The target was bacterial ketosteroid isomerase.

Target sequence: MSTTPPVIQRFIAATNAGDTAAFLEAFTPDAFLSDWGRDFTGRDGIASWNETDNIGVQSKFRLLEVEPSGADAYRVRLAVSGNGYNGEGTMAFTLTGGRISRLVIS

Starting nanobody, numbered sequentially along its chain: QVQLVESGGGLVQPGGSLRLSCAASGFTFSSYGMIWVRQAPGKGPEWIAYINSGGLIDRDDSTKGRFTISRDNAKNTLYLQMTSLKPEDTALYYCARKEFGGIDSEYRGPGTQVTVSS

Folding the sequences together gives this model.
Amino acid sequence: MSTTPPVIQRFIAATNAGDTAAFLEAFTPDAFLSDWGRDFTGRDGIASWNETDNIGVQSKFRLLEVEPSGADAYRVRLAVSGNGYNGEGTMAFTLTGGRISRLVIS
Amino acid sequence: QVQLVESGGGLVQPGGSLRLSCAASGFTFSSYGMIWVRQAPGKGPEWIAYINSGGLIDRDDSTKGRFTISRDNAKNTLYLQMTSLKPEDTALYYCARKEFGGIDSEYRGPGTQVTVSS
Repeated sequence: MSTTPPVIQRFIAATNAGDTAAFLEAFTPDAFLSDWGRDFTGRDGIASWNETDNIGVQSKFRLLEVEPSGADAYRVRLAVSGNGYNGEGTMAFTLTGGRISRLVIS
Repeated sequence: QVQLVESGGGLVQPGGSLRLSCAASGFTFSSYGMIWVRQAPGKGPEWIAYINSGGLIDRDDSTKGRFTISRDNAKNTLYLQMTSLKPEDTALYYCARKEFGGIDSEYRGPGTQVTVSS
């Protein structure tokens, strides 16, 4: 079994459960999220993205692959379904102190 | 199979208005977020406005007061209402289905030209 960082597991589980509080707790307070050049800073910005693009559109994730890409960095491939978009894609995570400090979706 | 077809572009004077339409077919339109994007000659694509399946909107700050995205899920149609048009708005405008991490070339339209000139 490949080792998936606990915080990435929590990010996926919170999204699937529609648990916004647990979702936001997975991020550092000053975290950065980028979704195809749409940039969101801090938990407030990430909460806005979560409403428009994630939990607010009932996204469900299925983990397909986790690959370390550097110190505290992971490339994660996901299958996504919901009322926002459907398909497979890659999320690049950077972790700080066991929380997500940077998330780039491409 | 997926088709997006834009219309409503044309030549307009500065200060004018246009309403762009994007007719969608070949997928469940109401289940996807949609984006308007523009591309001026020699520049990269610039997202303008996003609307999720439930109607929540995210706009680029530079166009907030002038451009309004909307959708009619019963008609499978996306709209961009443009007002107070300026010469710097001259571009090819296209709609796209929001994909994971951006825009897939298979899920965007060919675009409609908007030219703002006196």

Every structure and binding outcome here was predicted by computation, not measured.

Trial 1 combined p.Lys98Glu and p.Gly101Tyr in the binder's CDR3, and predicted affinity decreased against the starting design, which remained the reference. One substitution reversed a charge, and the other put an aromatic ring in place of a flexible glycine. Neither design could be placed reliably on the target, so no contact explained the loss.

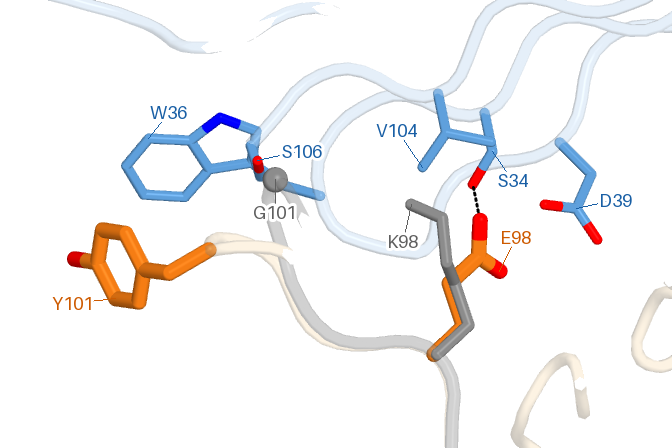
Binder substitutions p.Lys98Glu and p.Gly101Tyr (old side chains gray, new orange) are shown with target Trp36 and Asp39 (blue), the old binder laid onto the new pose. Each close-up shows one of several predicted models, with close polar atoms joined by dashes; the text follows the consensus of the predictions, so the two can differ.

In trial 2, p.Leu56Ile in CDR2 and p.Phe100Met in CDR3 were predicted to weaken binding. Both side chains stayed hydrophobic while changing shape, but the binding geometry remained too uncertain to interpret.

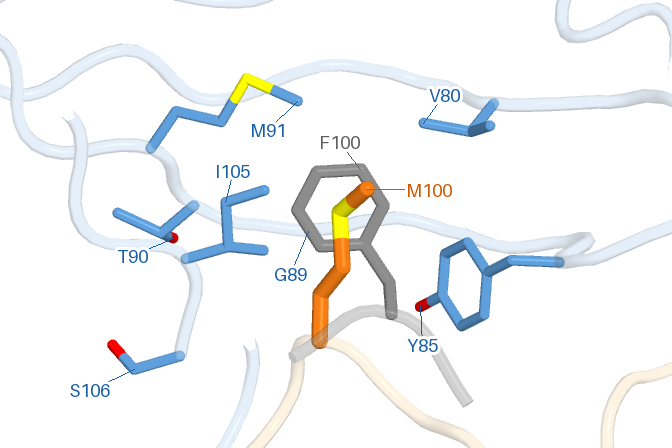
Binder p.Phe100Met is shown with target Val80, Tyr85, Met91 and Ile105.

Trial 3 paired p.Ser31Asn in CDR1 with p.Asn52Met in CDR2 and was predicted to impair binding. The first enlarged a polar side chain and the second removed a hydrogen-bonding amide, again without a dependable interface to inspect.

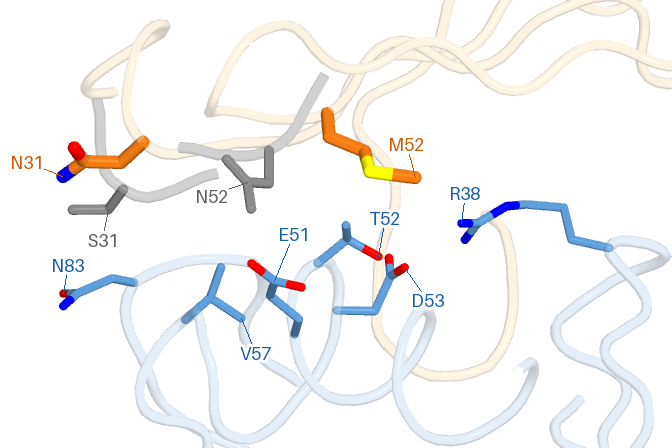
Binder p.Ser31Asn and p.Asn52Met appear with target Thr52, Val57 and Asn83.

With p.Leu56Glu and p.Ile103Leu in trial 4, predicted affinity decreased. CDR2 gained a negative charge and a CDR3 side chain changed its branching, but the complex stayed unresolved and neither effect could be separated.

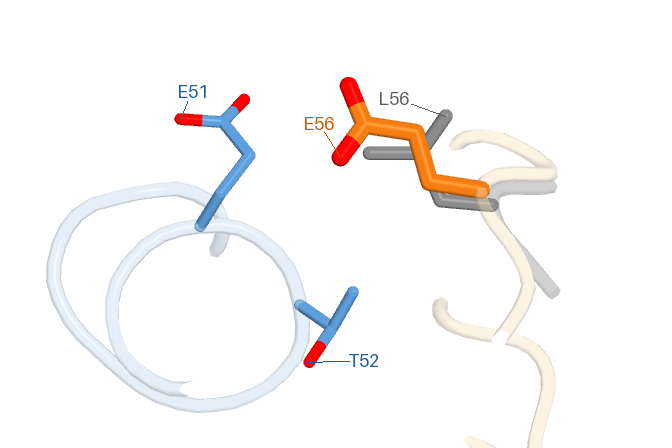
Binder p.Leu56Glu is drawn with target Glu51 and Thr52.

Trial 5 made p.Asn52Val alone, which was predicted to be damaging. There were still no trustworthy contacts, although the result suggested that this CDR2 position preferred its amide to a branched hydrocarbon.

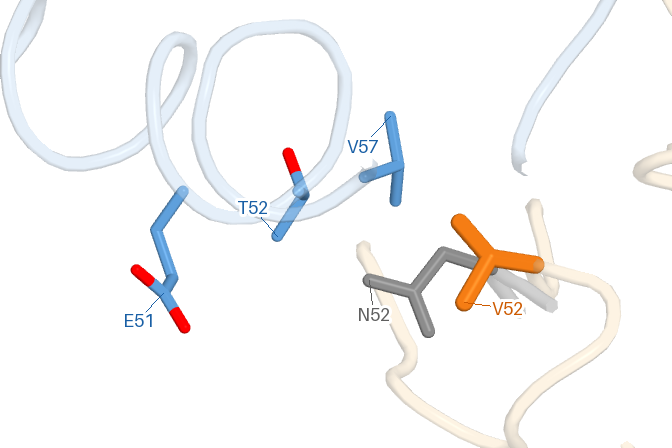
Binder p.Asn52Val is shown with target Glu51, Thr52 and Val57.

Trial 6 introduced p.Gly54Gln and p.Asp58Gln into CDR2, and predicted affinity increased greatly. The previously unplaced binder now adopted a well-defined pose. Its Gln54 hydrogen-bonded to target Gln58, while the binder's own Gln58 lay against target Phe40 and Thr52 and hydrogen-bonded to Ser48 and Thr52 in a target helix. Glutamine reaches further than aspartate and can donate as well as accept hydrogen bonds, which plausibly suited these hydroxyl-bearing residues. The trial did not apportion credit, and both substitutions entered the new reference.

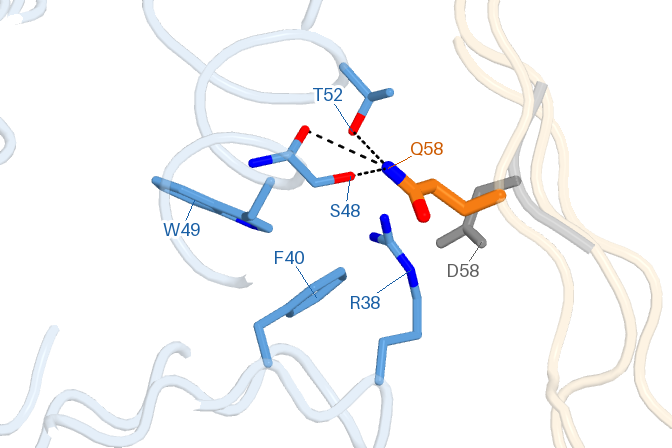
Binder p.Asp58Gln appears among target Arg38, Phe40, Ser48 and Thr52.

Trial 7, the reversion p.Gln58Asp, was predicted to weaken binding severely. The glutamine that had engaged target Phe40, Ser48 and Thr52 was gone, and the pose became uncertain. Binder Gln58 therefore mattered in this background, where Gln54 alone was insufficient.

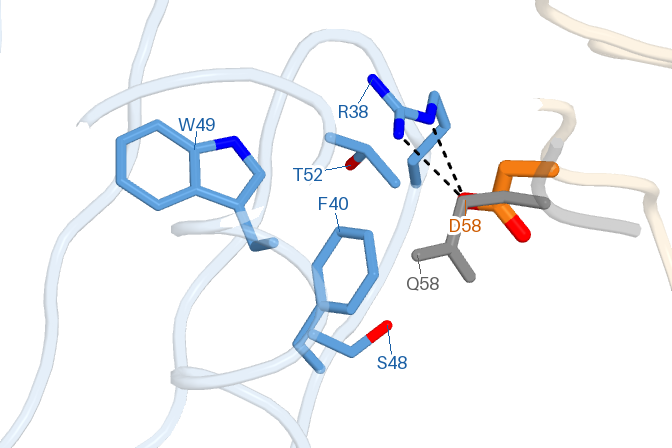
Binder p.Gln58Asp is shown with target Phe40, Ser48 and Thr52.

In trial 8, p.Gln54Leu accompanied p.Gln58Asp, and predicted affinity decreased. Binder Leu54 lost the hydrogen bond to target Gln58 and only grazed target Gly56. Binder Asp58 kept contact with target Phe40 but exchanged the helix hydrogen bonds for a salt bridge to target Arg38. That ion pair apparently did not repay the combined losses. The contacts did not explain why this variant suffered less than the reversion alone.

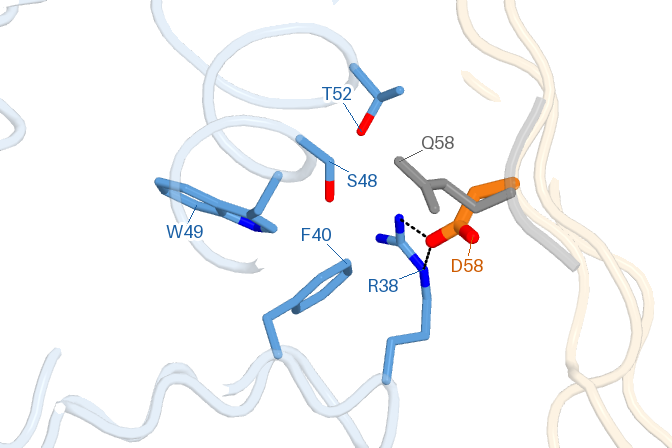
Binder p.Gln58Asp is drawn with target Arg38, Phe40 and Thr52.

Trial 9 joined p.Gln58Asp to p.Ile103Leu and was predicted to be highly damaging. In the reference, binder Gln58 met the target helix and Ile103 rested on target Trp36; the variant had no reliable placement. Because the reversion alone had also been very costly, little could be concluded about leucine.

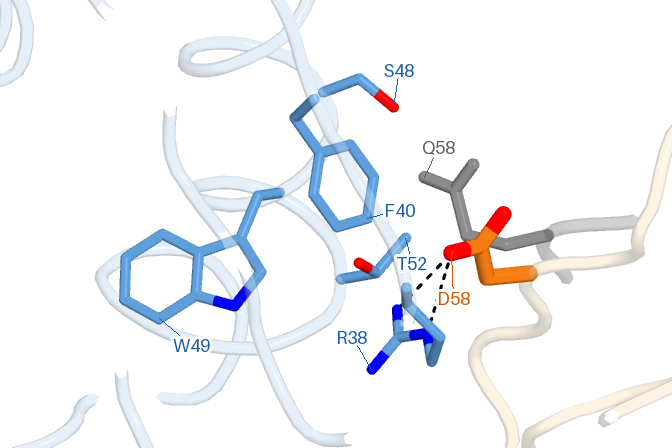
Target Phe40, Ser48, Trp49 and Thr52 are shown around binder p.Gln58Asp.

Together, p.Gln54Asn and p.Phe100Met in trial 10 were predicted to impair binding greatly. Binder Gln54 had reached target Gln58, and Phe100 had nestled against target Val80, Gly89, Thr90, Met91 and Ile105. No clear pose survived. A shorter amide might have missed its partner, or flexible methionine might have fitted the largely nonpolar patch poorly.

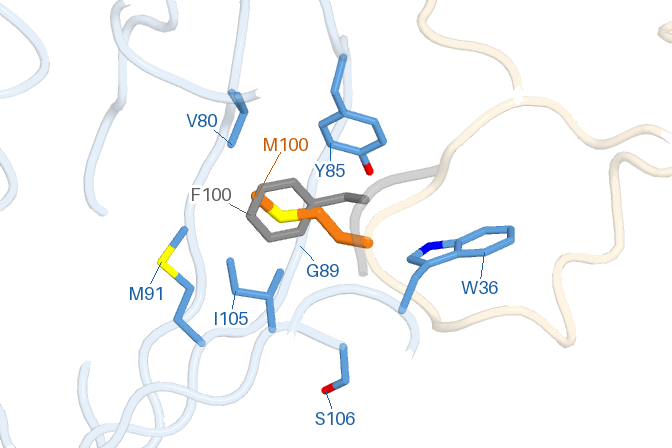
Binder p.Phe100Met appears with target Val80, Gly89, Met91 and Ile105.

Trial 11 made p.Leu56Ile and p.Ile103Leu, and predicted affinity decreased sharply. Binder Leu56 had leaned on target Glu51, and Ile103 on target Trp36, but the variant could not be positioned with confidence. Since both substitutions preserved size and hydrophobicity, branching probably mattered at one or both sites.

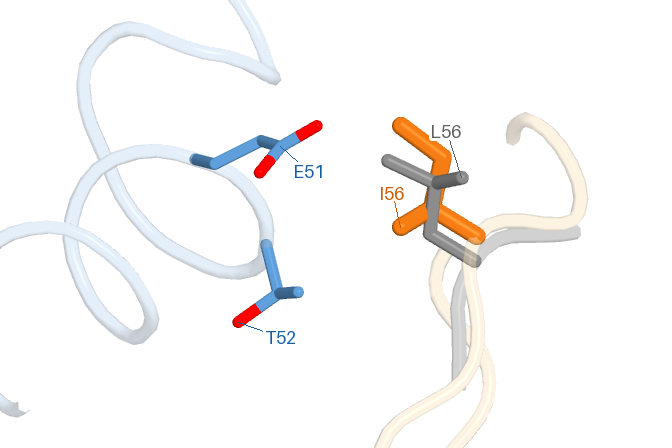
Binder p.Leu56Ile is shown beside target Glu51 and Thr52.

In trial 12, p.Asn52Asp was predicted to weaken binding drastically. Binder Asn52 had hydrogen-bonded to the backbone of target Thr52 and touched target Val57, whereas aspartate left the complex ill-defined. Its side chain has a similar shape but cannot donate a hydrogen bond, and it would bring negative charge near target Glu51. A need for a compact donor would also fit the earlier valine and methionine results.

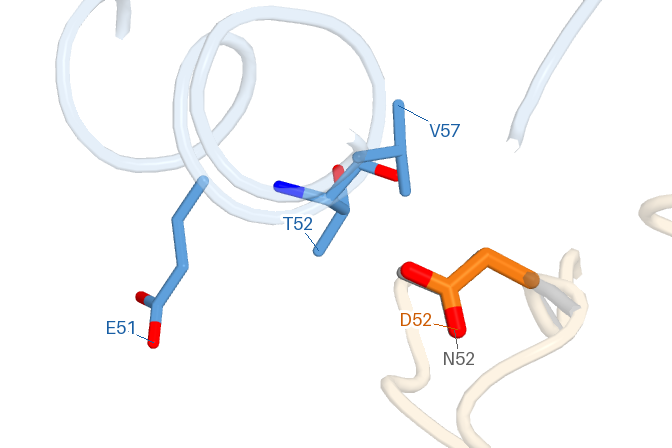
Binder p.Asn52Asp, laid onto the earlier design's pose, is shown with target Glu51, Thr52 and Val57.

Trial 13 brought p.Phe100Val and p.Ser105Glu into CDR3 and was predicted to improve binding. Binder Val100 retained target Val80 and Gly89, gave up Thr90, Met91 and Ile105, and gained Tyr85. Binder position 105 made no persistent contact before or after, and binder Tyr50 lost its hydrogen bond to target Asp53. Compact valine may have fitted better beside the target's Tyr85 loop, although a contribution from glutamate could not be excluded. Both substitutions were carried into the reference.

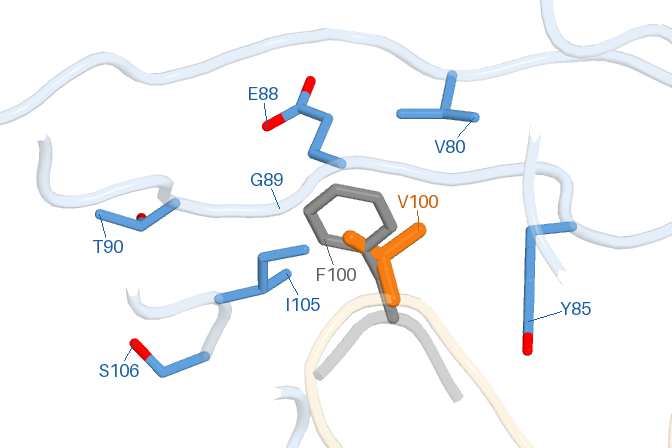
Binder p.Phe100Val is drawn with target Val80, Tyr85, Gly89 and Ile105.

With p.Tyr50Glu and p.Asn52Gln in trial 14, predicted affinity decreased steeply. Binder Tyr50 had lain against target Arg38 and Asp53 and hydrogen-bonded to target Tyr85, while Asn52 held target Thr52 and Val57. The variant lacked a credible pose. Glutamate removed an aromatic surface and might have repelled target Asp53, and glutamine might have been too long for the backbone hydrogen bond. Either could have been responsible.

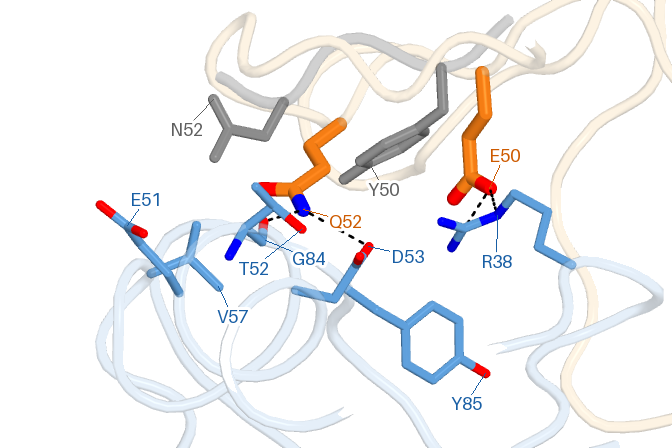
Binder p.Tyr50Glu and p.Asn52Gln appear with target Arg38, Thr52, Asp53 and Tyr85.

Trial 15, the single CDR3 substitution p.Asp104Ser, was predicted to strengthen binding greatly. Neither side chain touched the target consistently. Elsewhere, binder Tyr50 switched its hydrogen bond from target Tyr85 to Asp53, and binder Gln58 lost one to the backbone of target Ser48. These shifts did not readily explain so large a gain. Removing a negative charge beside binder Glu105 may have altered the loop's conformation or eased repulsion from the acidic target. This variant became the reference.

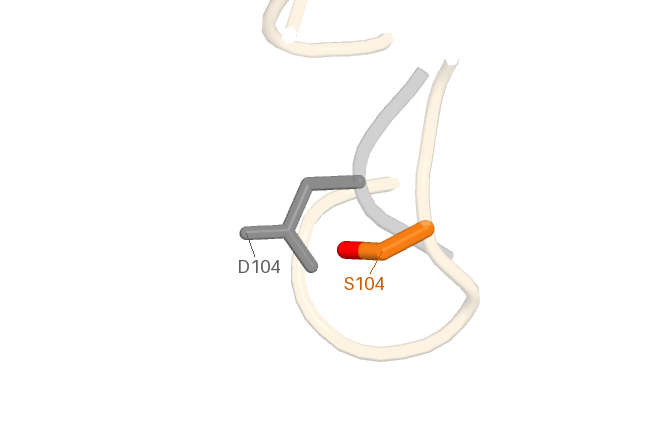
Binder p.Asp104Ser is shown with no target residue close enough to draw.

Trial 16 applied p.Gln58Asp to this reference and was predicted to be tolerated, with essentially no change. Binder Gln58 had hydrogen-bonded to target Arg38, Ser48 and Thr52; aspartate instead formed a salt bridge with Arg38 and stayed against target Phe40. The intervening CDR3 substitutions may have secured the pose enough for either arrangement to serve, so a substitution's cost depended on its background. The reference kept glutamine.

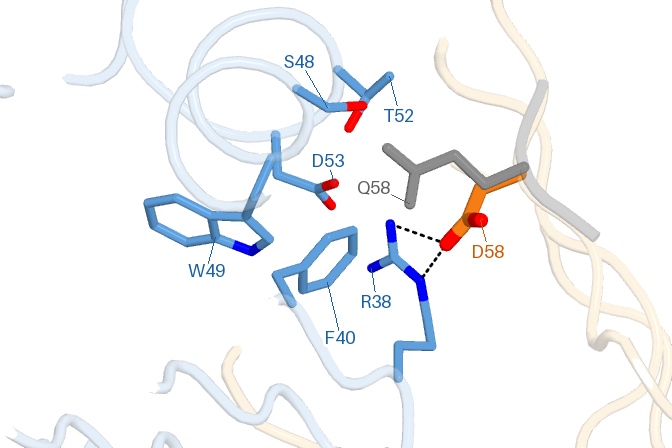
Binder p.Gln58Asp is shown among target Arg38, Phe40, Ser48 and Thr52.

The best design was that of trial 15, carrying p.Gly54Gln, p.Asp58Gln, p.Phe100Val, p.Asp104Ser and p.Ser105Glu. Its predicted affinity was far above that of the starting nanobody.

Final sequence: QVQLVESGGGLVQPGGSLRLSCAASGFTFSSYGMIWVRQAPGKGPEWIAYINSQGLIQRDDSTKGRFTISRDNAKNTLYLQMTSLKPEDTALYYCARKEVGGISEEYRGPGTQVTVSS

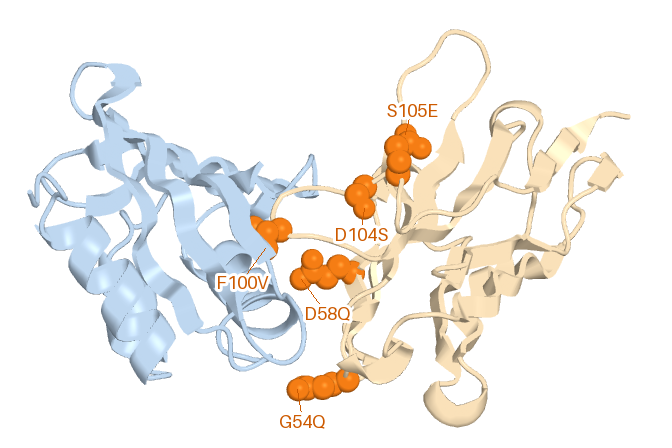
The whole final complex shows the target in pale blue and the binder in pale orange, with side chains that differ from the start as orange spheres.

Overall, the predictions favored a CDR2 that offered neutral hydrogen-bonding groups to the target helix and neighboring loop. This meant aromatic Tyr50 against target Arg38 and Asp53, short Asn52 at the backbone of target Thr52, and Gln54 reaching the backbone of target Gly56. Binder Gln58 engaged target Arg38, Phe40, Ser48 and Thr52, and aspartate matched it only after CDR3 had changed.

For packing, the predictions favored aliphatic side chains: binder Leu56 on target Glu51 and Thr52, Val100 on the target patch around Val80 and Tyr85, and Ile103 on target Trp36, which binder Ile35 and Val37 also touched. Binder Lys98 supplied a salt bridge to target Asp35 despite lying near target Arg38, and neutral serine was preferred to aspartate at binder position 104, outside direct contact.

The predictions argued most directly against replacing binder Asn52. With less certainty, because the substitutions came in pairs, they also disfavored acidic residues at binder positions 50, 56 and 98, methionine at 100, and interchanging leucine and isoleucine at 56 and 103.